User: The target is the putative Se/S carrier protein-like domain-containing protein from a Bacillota bacterium.

Target sequence: MYILMTFDSTHYALAAETILLEAKLSPDIQPTPRELSASCGLAIAIPLAEREQAKQLLQQNSISYRAIYRVSWADESRRERSYEEE

Starting nanobody, numbered sequentially along the chain: DVQLQASGGGSVQAGGSLRLSCVASQNLDDDTVEGWYRQVPGSQRERVALIVQDLKFYAGSVEGRFTISRDNAKNSIYLQMNNLKPEDSAVYYCRATNTGTYWGQGTQVTVSS

Here is the predicted structure of the unmutated complex.
């Protein structure tokens, strides 16, 4: 299980990655899943344990994100993901 | 899983050029986000360039000087680095992300003034 942040533009996604890396968190830039809104092609995966610090850092730096999802596997085979918007 | 092999680093004088290559062990689909990051000892890894499908993104410090490209027939991405500066000296890592995230082992670039 991990957190996926989506953005309204690639500018916000790239700025977010920079800020989170500077704070020594573990952001992982990914293509936005096609199942979700496609306003921006880049999303950021964050370990669940880092969720609150990541949100605070983006807020403190005025970096907007569009949505946050909790991501898990839909079955034991790990072939399909489940996205739950927070 | 996917293995990435980076090459093409070396030493060059300021103003010079280098071309980095990164070969994947298998085909990656068009939705894969691929790119180059760099790291100077004591600092964290920073993004240099990304490519997904036909879209390319660059760090401001390298825009206009570096070009990322992809050759799907060779399972490769490249970074053409022109007008190199001493501050470009770093270990360069290639990265690919789809359902998983994969990193190359790195290739050293050293630019002397």
């Amino acid at each position: 299980m991990y957190i996926l942040m989506t953005f309204d533009s690639t500018h916000y996604a790239l700025a977010a990655e920079t800020i989170l890396l500077e704070a020594k968190l573990s952001p992982d830039i990914q293509p936005t899943p096609r199942e979700l809104s496609a306003s921006c092609g880049l999303a950021i995966a964050i370990p669940l344990a880092e969720r609150e610090q990541a949100k605070q850092l983006l807020q403190q730096n005025s970096i907007s994100y569009r949505a946050i999802y909790r991501v898990s596997w839909a079955d034991e085979s790990r072939r399909e993901r489940s996205y739950e918007e927070e | 899983d996917v293995q990435l092999q980076a090459s093409g680093g070396g030493s060059v004088q300021a103003g010079g050029s280098l071309r980095l290559s990164c070969v994947a062990s298998q085909n990656l689909d068009d939705d894969t986000v691929e790119g180059w990051y760099r790291q100077v000892p004591g600092s964290q890894r920073e993004r240099v360039a990304l490519i997904v499908q036909d879209l390319k993104f660059y760090a401001g410090s390298v825009e206009g000087r570096f070009t990322i490209s992809r050759d799907n027939a060779k399972n490769s991405i490249y970074l053409q680095m022109n007008n190199l500066k001493p501050e470009d000296s770093a270990v360069y890592y290639c990265r690919a992300t789809n359902t998983g995230t994969y990193w190359g082992q790195g290739t050293q670039v050293t630019v002397s003034s």

Model: All structures and binding effects here are computed predictions, not experimental findings.

User: The first variant changes F to Y at position 57, in the binder's CDR2. The starting design has no reliable pose, so the contacts of F57 are unknown. Does this make it a weaker binder?

Model: No, a stronger one is predicted, and this variant becomes the parent. The binder takes up a defined pose, with Y57 against target helix residues T10 and L14. The added hydroxyl may suit a partly exposed site, though no hydrogen bond appears to explain the gain.

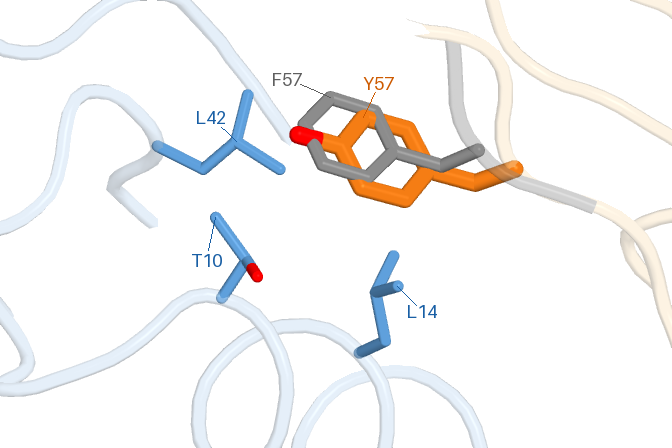
F to Y at position 57, with the old side chain gray, the new one orange and target T10, L14 and L42 blue. The close-ups each come from a single predicted structure, whose polar contacts are dashed; the description keeps to bonds found in a majority of the models.

User: Suppose Y to F at position 57 and T to K at position 97 were both present. Binder Y57 rests on target T10 and L14, and T97, in CDR3, on target Q30. Would the binder be poorer?

Model: Yes, far poorer in the prediction, with no dependable pose. Undoing the tyrosine could be enough to explain this, so the lysine's own effect is unclear.

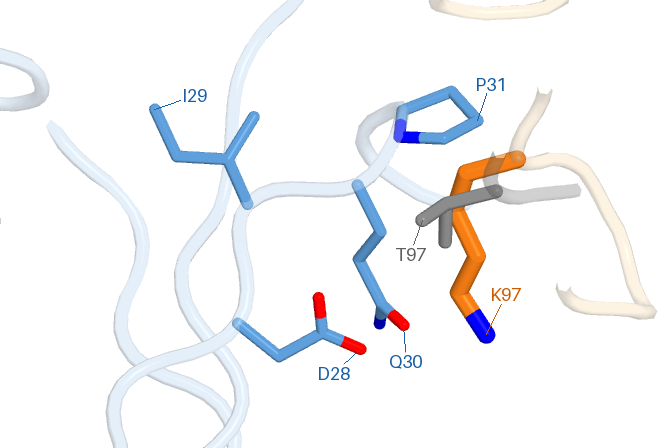
T to K at position 97, with target D28, I29, Q30 and P31.

User: With Y to I at position 57, replacing the ring that lies on target T10 and L14, does the binder become less sticky?

Model: Yes, it is predicted to be much less sticky, and it can no longer be placed reliably. Hydrophobicity alone seems insufficient here, since neither isoleucine nor phenylalanine stands in for tyrosine.

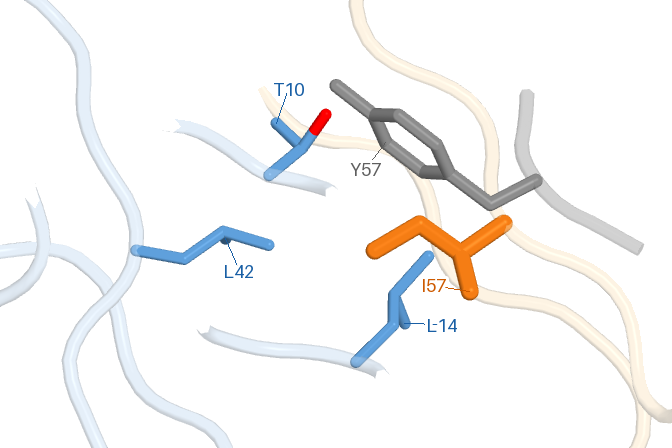
Y to I at position 57, with target T10, L14 and L42.

User: Predict how affinity shifts with T to S at position 97 and T to D at position 99. In CDR3, T97 leans on target Q30, and T99 has a backbone hydrogen bond to target R81.

Model: Upward; predicted affinity rises sharply, and this is the new parent. S97 only grazes target I29, Q30 and P31, D99 keeps the backbone bond, and binder V33 gains contact with target L42. The smaller serine may allow a closer fit, and aspartate may complement the positive R81, but neither can be credited alone.

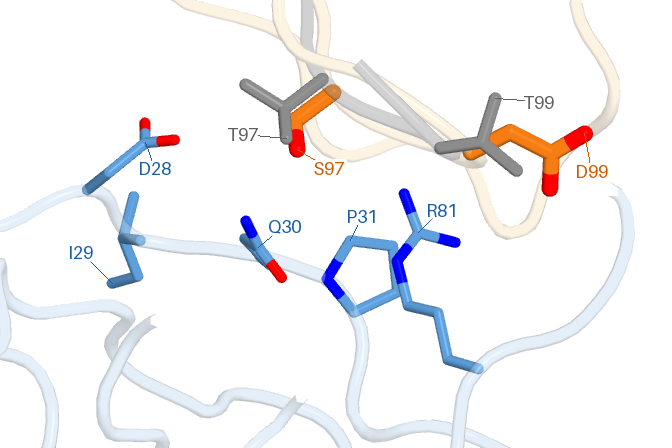
T to S at position 97 and T to D at position 99, with target D28 to P31 and R81.

User: Binder S97 just brushes target I29, Q30 and P31. Does S to R at position 97 weaken binding?

Model: Yes, modelled binding is far weaker. R97 lies against target D28 and Q30, with a salt bridge to the first and a hydrogen bond to the second. These contacts do not explain the loss, but the long side chain may crowd the interface.

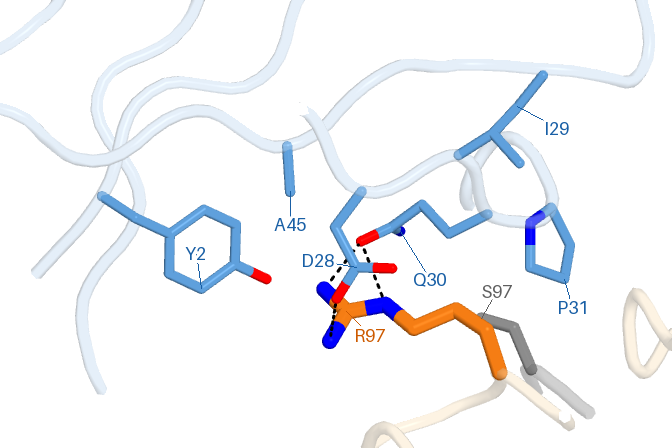
S to R at position 97, with target residues including D28 and Q30.

User: Suppose N to G at position 98 were present, where CDR3 lightly touches target P31. Would the binder be poorer?

Model: No, it is predicted to be about as good, and the parent stays. G98 still skims P31, while binder V52 reaches target L42 and binder D99 forms a salt bridge with target R81, without net benefit. The asparagine side chain probably contributes little.

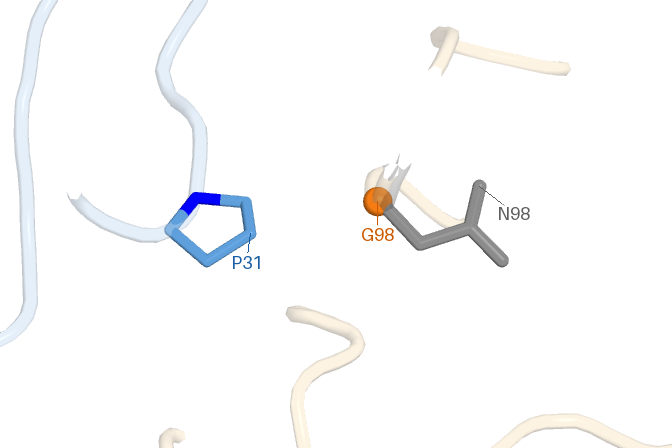
N to G at position 98, with target P31.

User: Binder D99 has a backbone hydrogen bond to target R81. With D to E at position 99, is the binder less sticky?

Model: No, it is expected to be equally sticky, so D99 stays. Glutamate preserves both the bond and the negative charge, which probably makes its extra length unimportant.

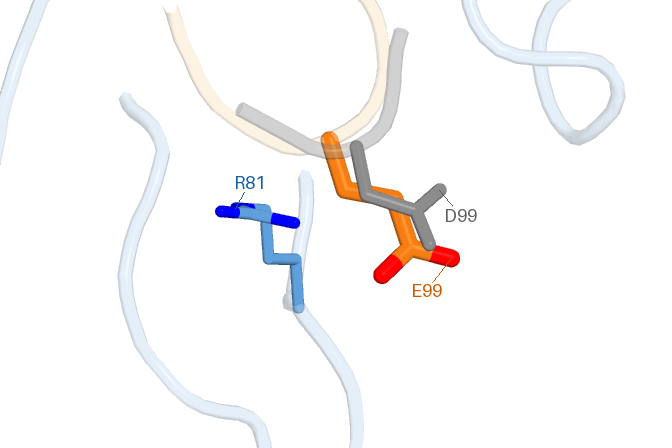
D to E at position 99, with target R81.

User: Predict how affinity shifts with V to F at position 33, in CDR1, plus Y to S at position 57. V33 sits against target P31 and L42, and Y57 against target T10 and L14.

Model: Downward; predicted affinity drops steeply. The pose shifts, leaving F33 on target I29 and P31, and S57 on L14 alone. Binder L55 and S97 gain packing on target T10 and P31, respectively, but binder Y37 loses target E17 and binder Q44 loses target L21. Added bulk at 33, the missing ring at 57, or both could be responsible.

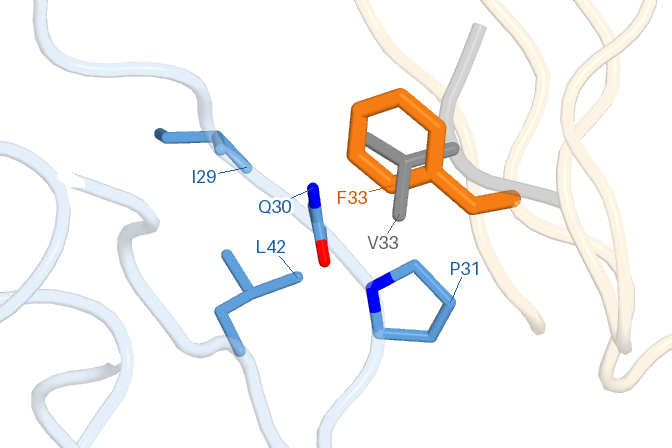
V to F at position 33, with target I29, Q30, P31 and L42.

User: Binder E34, in CDR1, has no consistent target contact, while D99 has its backbone bond to target R81. Does E to M at position 34 with D to T at position 99 weaken binding?

Model: Yes, computed binding is weaker. M34 makes no steady contact either and T99 keeps the bond, but binder Q44 loses target L21. Losing the negative charge near R81 may matter, though an indirect effect of methionine is also possible.

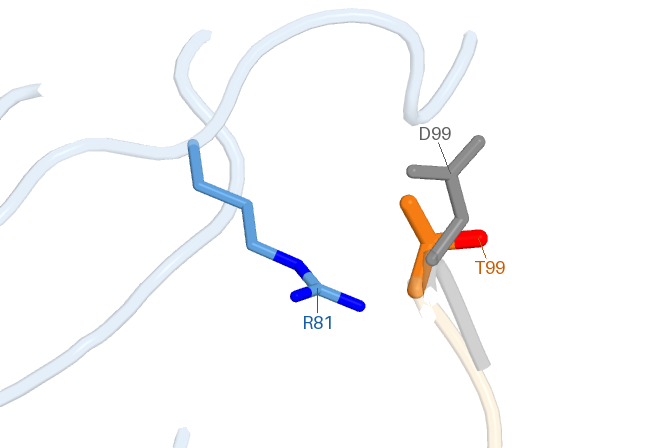
D to T at position 99, with target R81.

User: Suppose D to S at position 31 and S to R at position 97 were present. D31, in CDR1, forms a salt bridge with target R34, and S97 grazes target I29 to P31. Would the binder be poorer?

Model: Yes, a far poorer one is predicted. S31 loses the salt bridge and only brushes target P31, while R97 again engages target D28 and Q30. The arginine alone gives a large drop, so S31 need not be to blame.

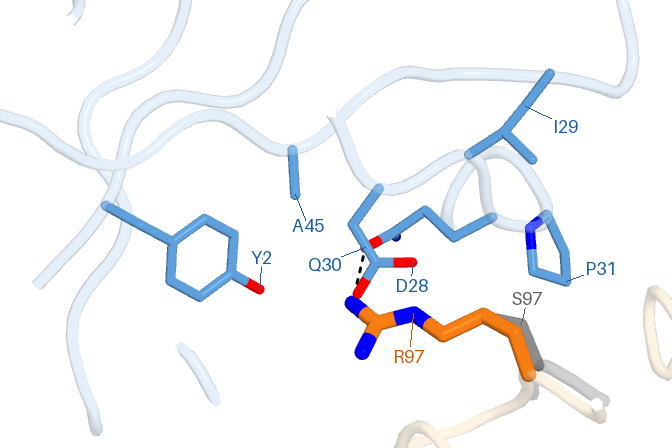
S to R at position 97, with target residues including D28, Q30 and P31.

User: With D to E at position 31, altering the salt bridge partner of target R34, does the binder become less sticky?

Model: No, it is modelled as about equally sticky, and D31 stays. E31 makes only glancing contact with target P31 and R34. The salt bridge therefore seems dispensable, at least while a negative charge remains nearby.

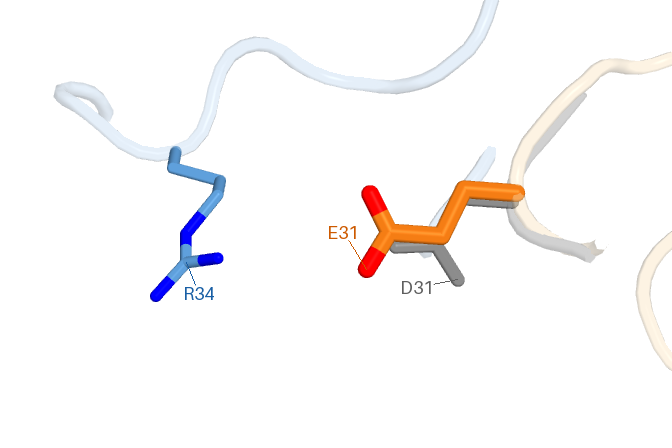
D to E at position 31, with target R34.

User: Binder R95, in CDR3, forms a salt bridge with target D28, packs against target I29 and hydrogen bonds to its backbone. Predict how R to Q at position 95 shifts affinity.

Model: In neither direction; predicted affinity is about the same, and R95 stays. Q95 keeps the bond to the I29 backbone, but the salt bridge goes, as does the hydrogen bond from binder T101 to D28. New contacts may compensate: binder S97 bonds to the I29 backbone, binder V52 meets target L42, and binder D99 forms a salt bridge with target R81.

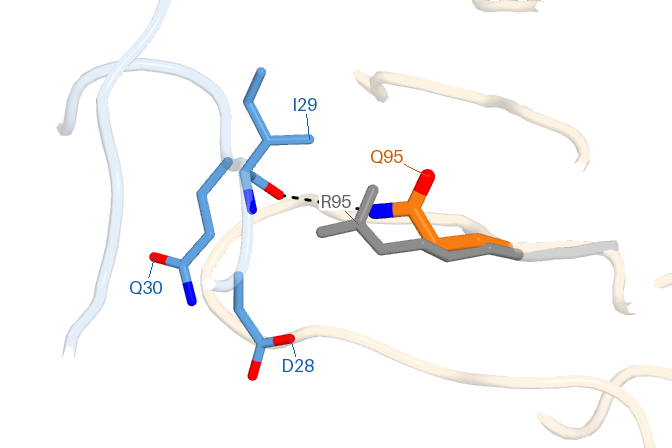
R to Q at position 95, with target D28, I29 and Q30.

User: Does R to L at position 95, replacing that same partner of target D28 and I29, weaken binding?

Model: Yes, predicted binding is far weaker, and no trustworthy pose emerges. Unlike arginine and glutamine, leucine has no side-chain hydrogen bond donor, which suggests that the bond to the target's I29 backbone matters.

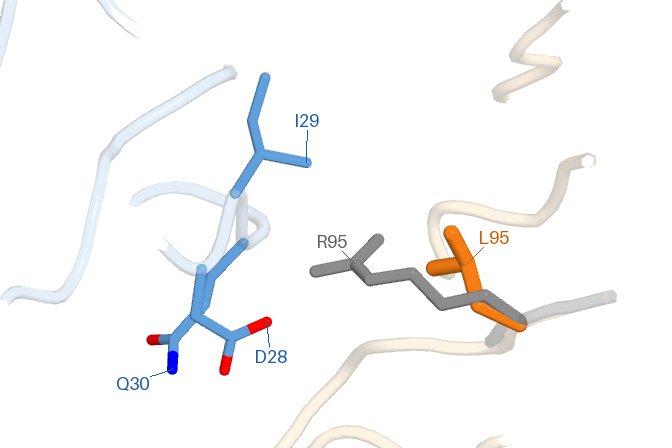
R to L at position 95, laid onto the parent's pose, with target D28, I29 and Q30.

User: Suppose S to I at position 97 were present, where serine skims target I29, Q30 and P31. Would the binder be poorer?

Model: Yes, it is expected to be much poorer, and its placement becomes uncertain. Together with the arginine result, this suggests there is little room for a large side chain, whether charged or hydrophobic.

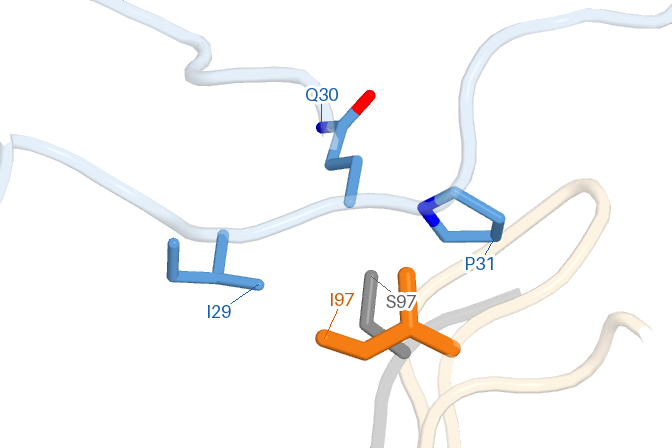
S to I at position 97, with target I29, Q30 and P31.

User: Binder T101, in CDR3, rests against target D28 and hydrogen bonds to it. With T to H at position 101, is the binder less sticky?

Model: Yes, less sticky in the prediction. H101 keeps both kinds of contact with D28, so the contacts do not explain the drop. The compact threonine may simply fit better than a ring.

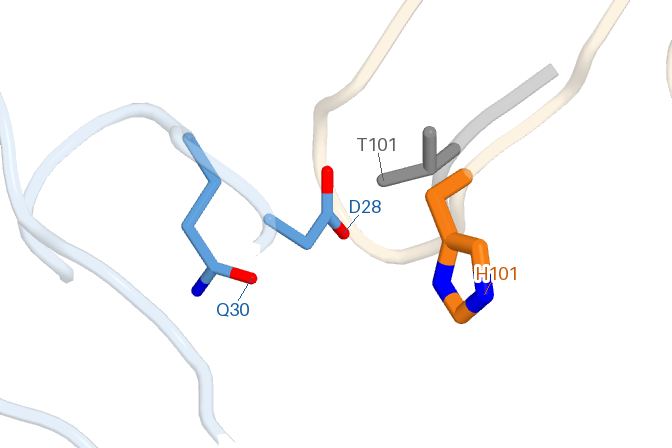
T to H at position 101, with target D28 and Q30.

User: Predict how affinity shifts with R to G at position 95 and T to F at position 101. Both parent residues engage target D28, and R95 also holds target I29.

Model: Downward; computed affinity falls a long way, with no reliable pose. Neither new side chain can hydrogen bond to this stretch of the target, which is a likely cause, although their separate effects are unknown.

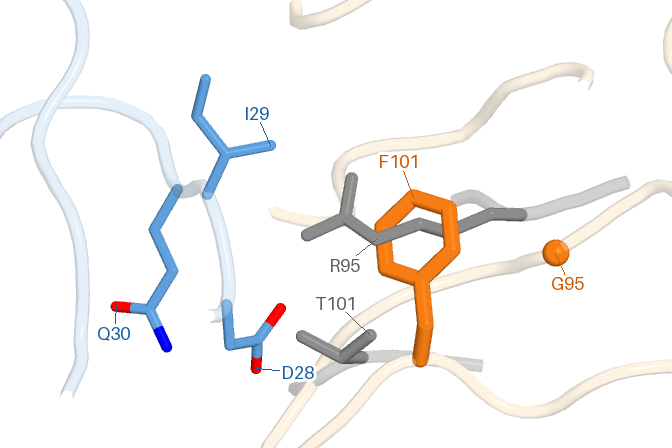
R to G at position 95 and T to F at position 101, with target D28, I29 and Q30.

User: Binder V52, in CDR2, makes no consistent contact with the target. Does V to F at position 52 weaken binding?

Model: No, predicted binding is stronger, and this variant becomes the parent. F52 settles against target P31, G41 and L42. The larger ring probably covers a nonpolar patch that valine is too short to reach consistently.

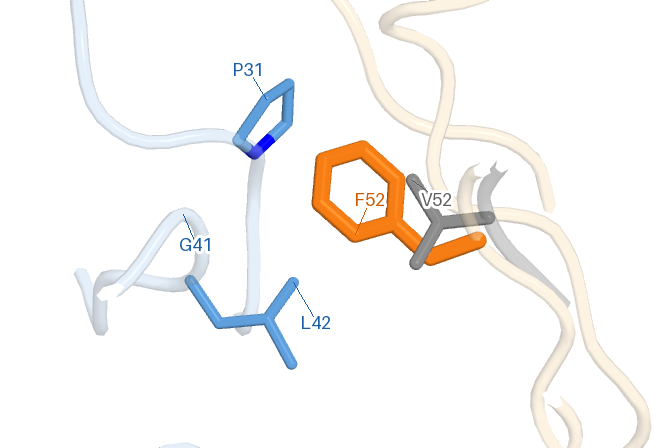
V to F at position 52, with target P31, G41 and L42.

User: Suppose K to T at position 56 were present, at a CDR2 site with no lasting target contact. Would the binder be poorer?

Model: No, it is predicted to be about as good, and K56 stays. T56 makes no lasting contact either, which probably explains why the mutation matters so little.

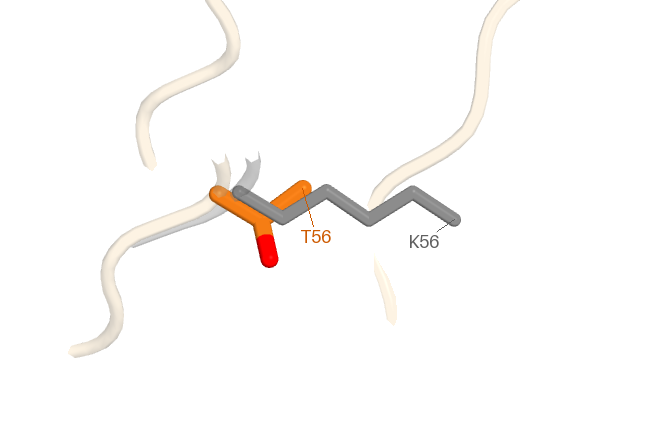
K to T at position 56, with no target residue near enough to be drawn.

User: Which design is best overall, and what does this target want from a binder?

Model: The best design carries F to Y at position 57, T to S at position 97, T to D at position 99 and V to F at position 52. It has a confidently modelled interface and is predicted to bind far better than the start.

Its sequence is: DVQLQASGGGSVQAGGSLRLSCVASQNLDDDTVEGWYRQVPGSQRERVALIFQDLKYYAGSVEGRFTISRDNAKNSIYLQMNNLKPEDSAVYYCRASNDGTYWGQGTQVTVSS

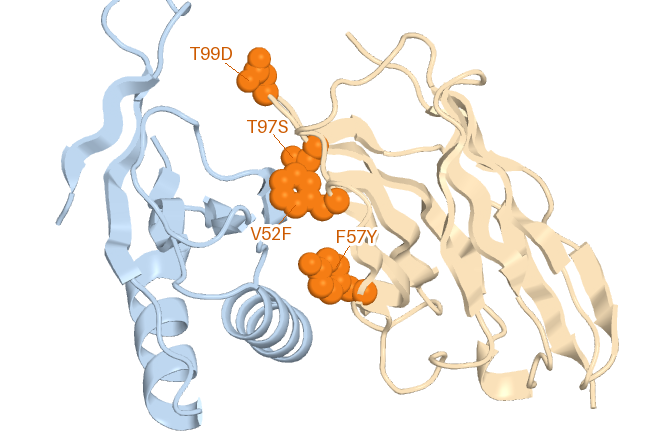
The final complex, with the target pale blue, the binder pale orange and side chains that differ from the start as orange spheres.

The predictions favor two aromatic residues in CDR2: tyrosine at 57 against target T10 and L14, and phenylalanine at 52 over target P31, G41 and L42. Binder V33 and L50 add packing along target I29 to P31. Framework residues Y37 and R47 hold the target helix around E17 through hydrogen bonds and a salt bridge, though no variant tests them.

In CDR3, they favor a hydrogen bond donor at 95, arginine or glutamine, for the target's I29 backbone, a small serine at 97 beside target Q30, and threonine at 101 for target D28. Either acidic residue serves at binder positions 31 and 99, near target R34 and R81.

They disfavor replacing Y57, putting bulky side chains at 97 or 101, and removing the donor at 95. Even a new salt bridge, like that of binder R97, can come with much weaker predicted binding, so added size seems best placed where it reaches uncovered nonpolar surface, as at 52.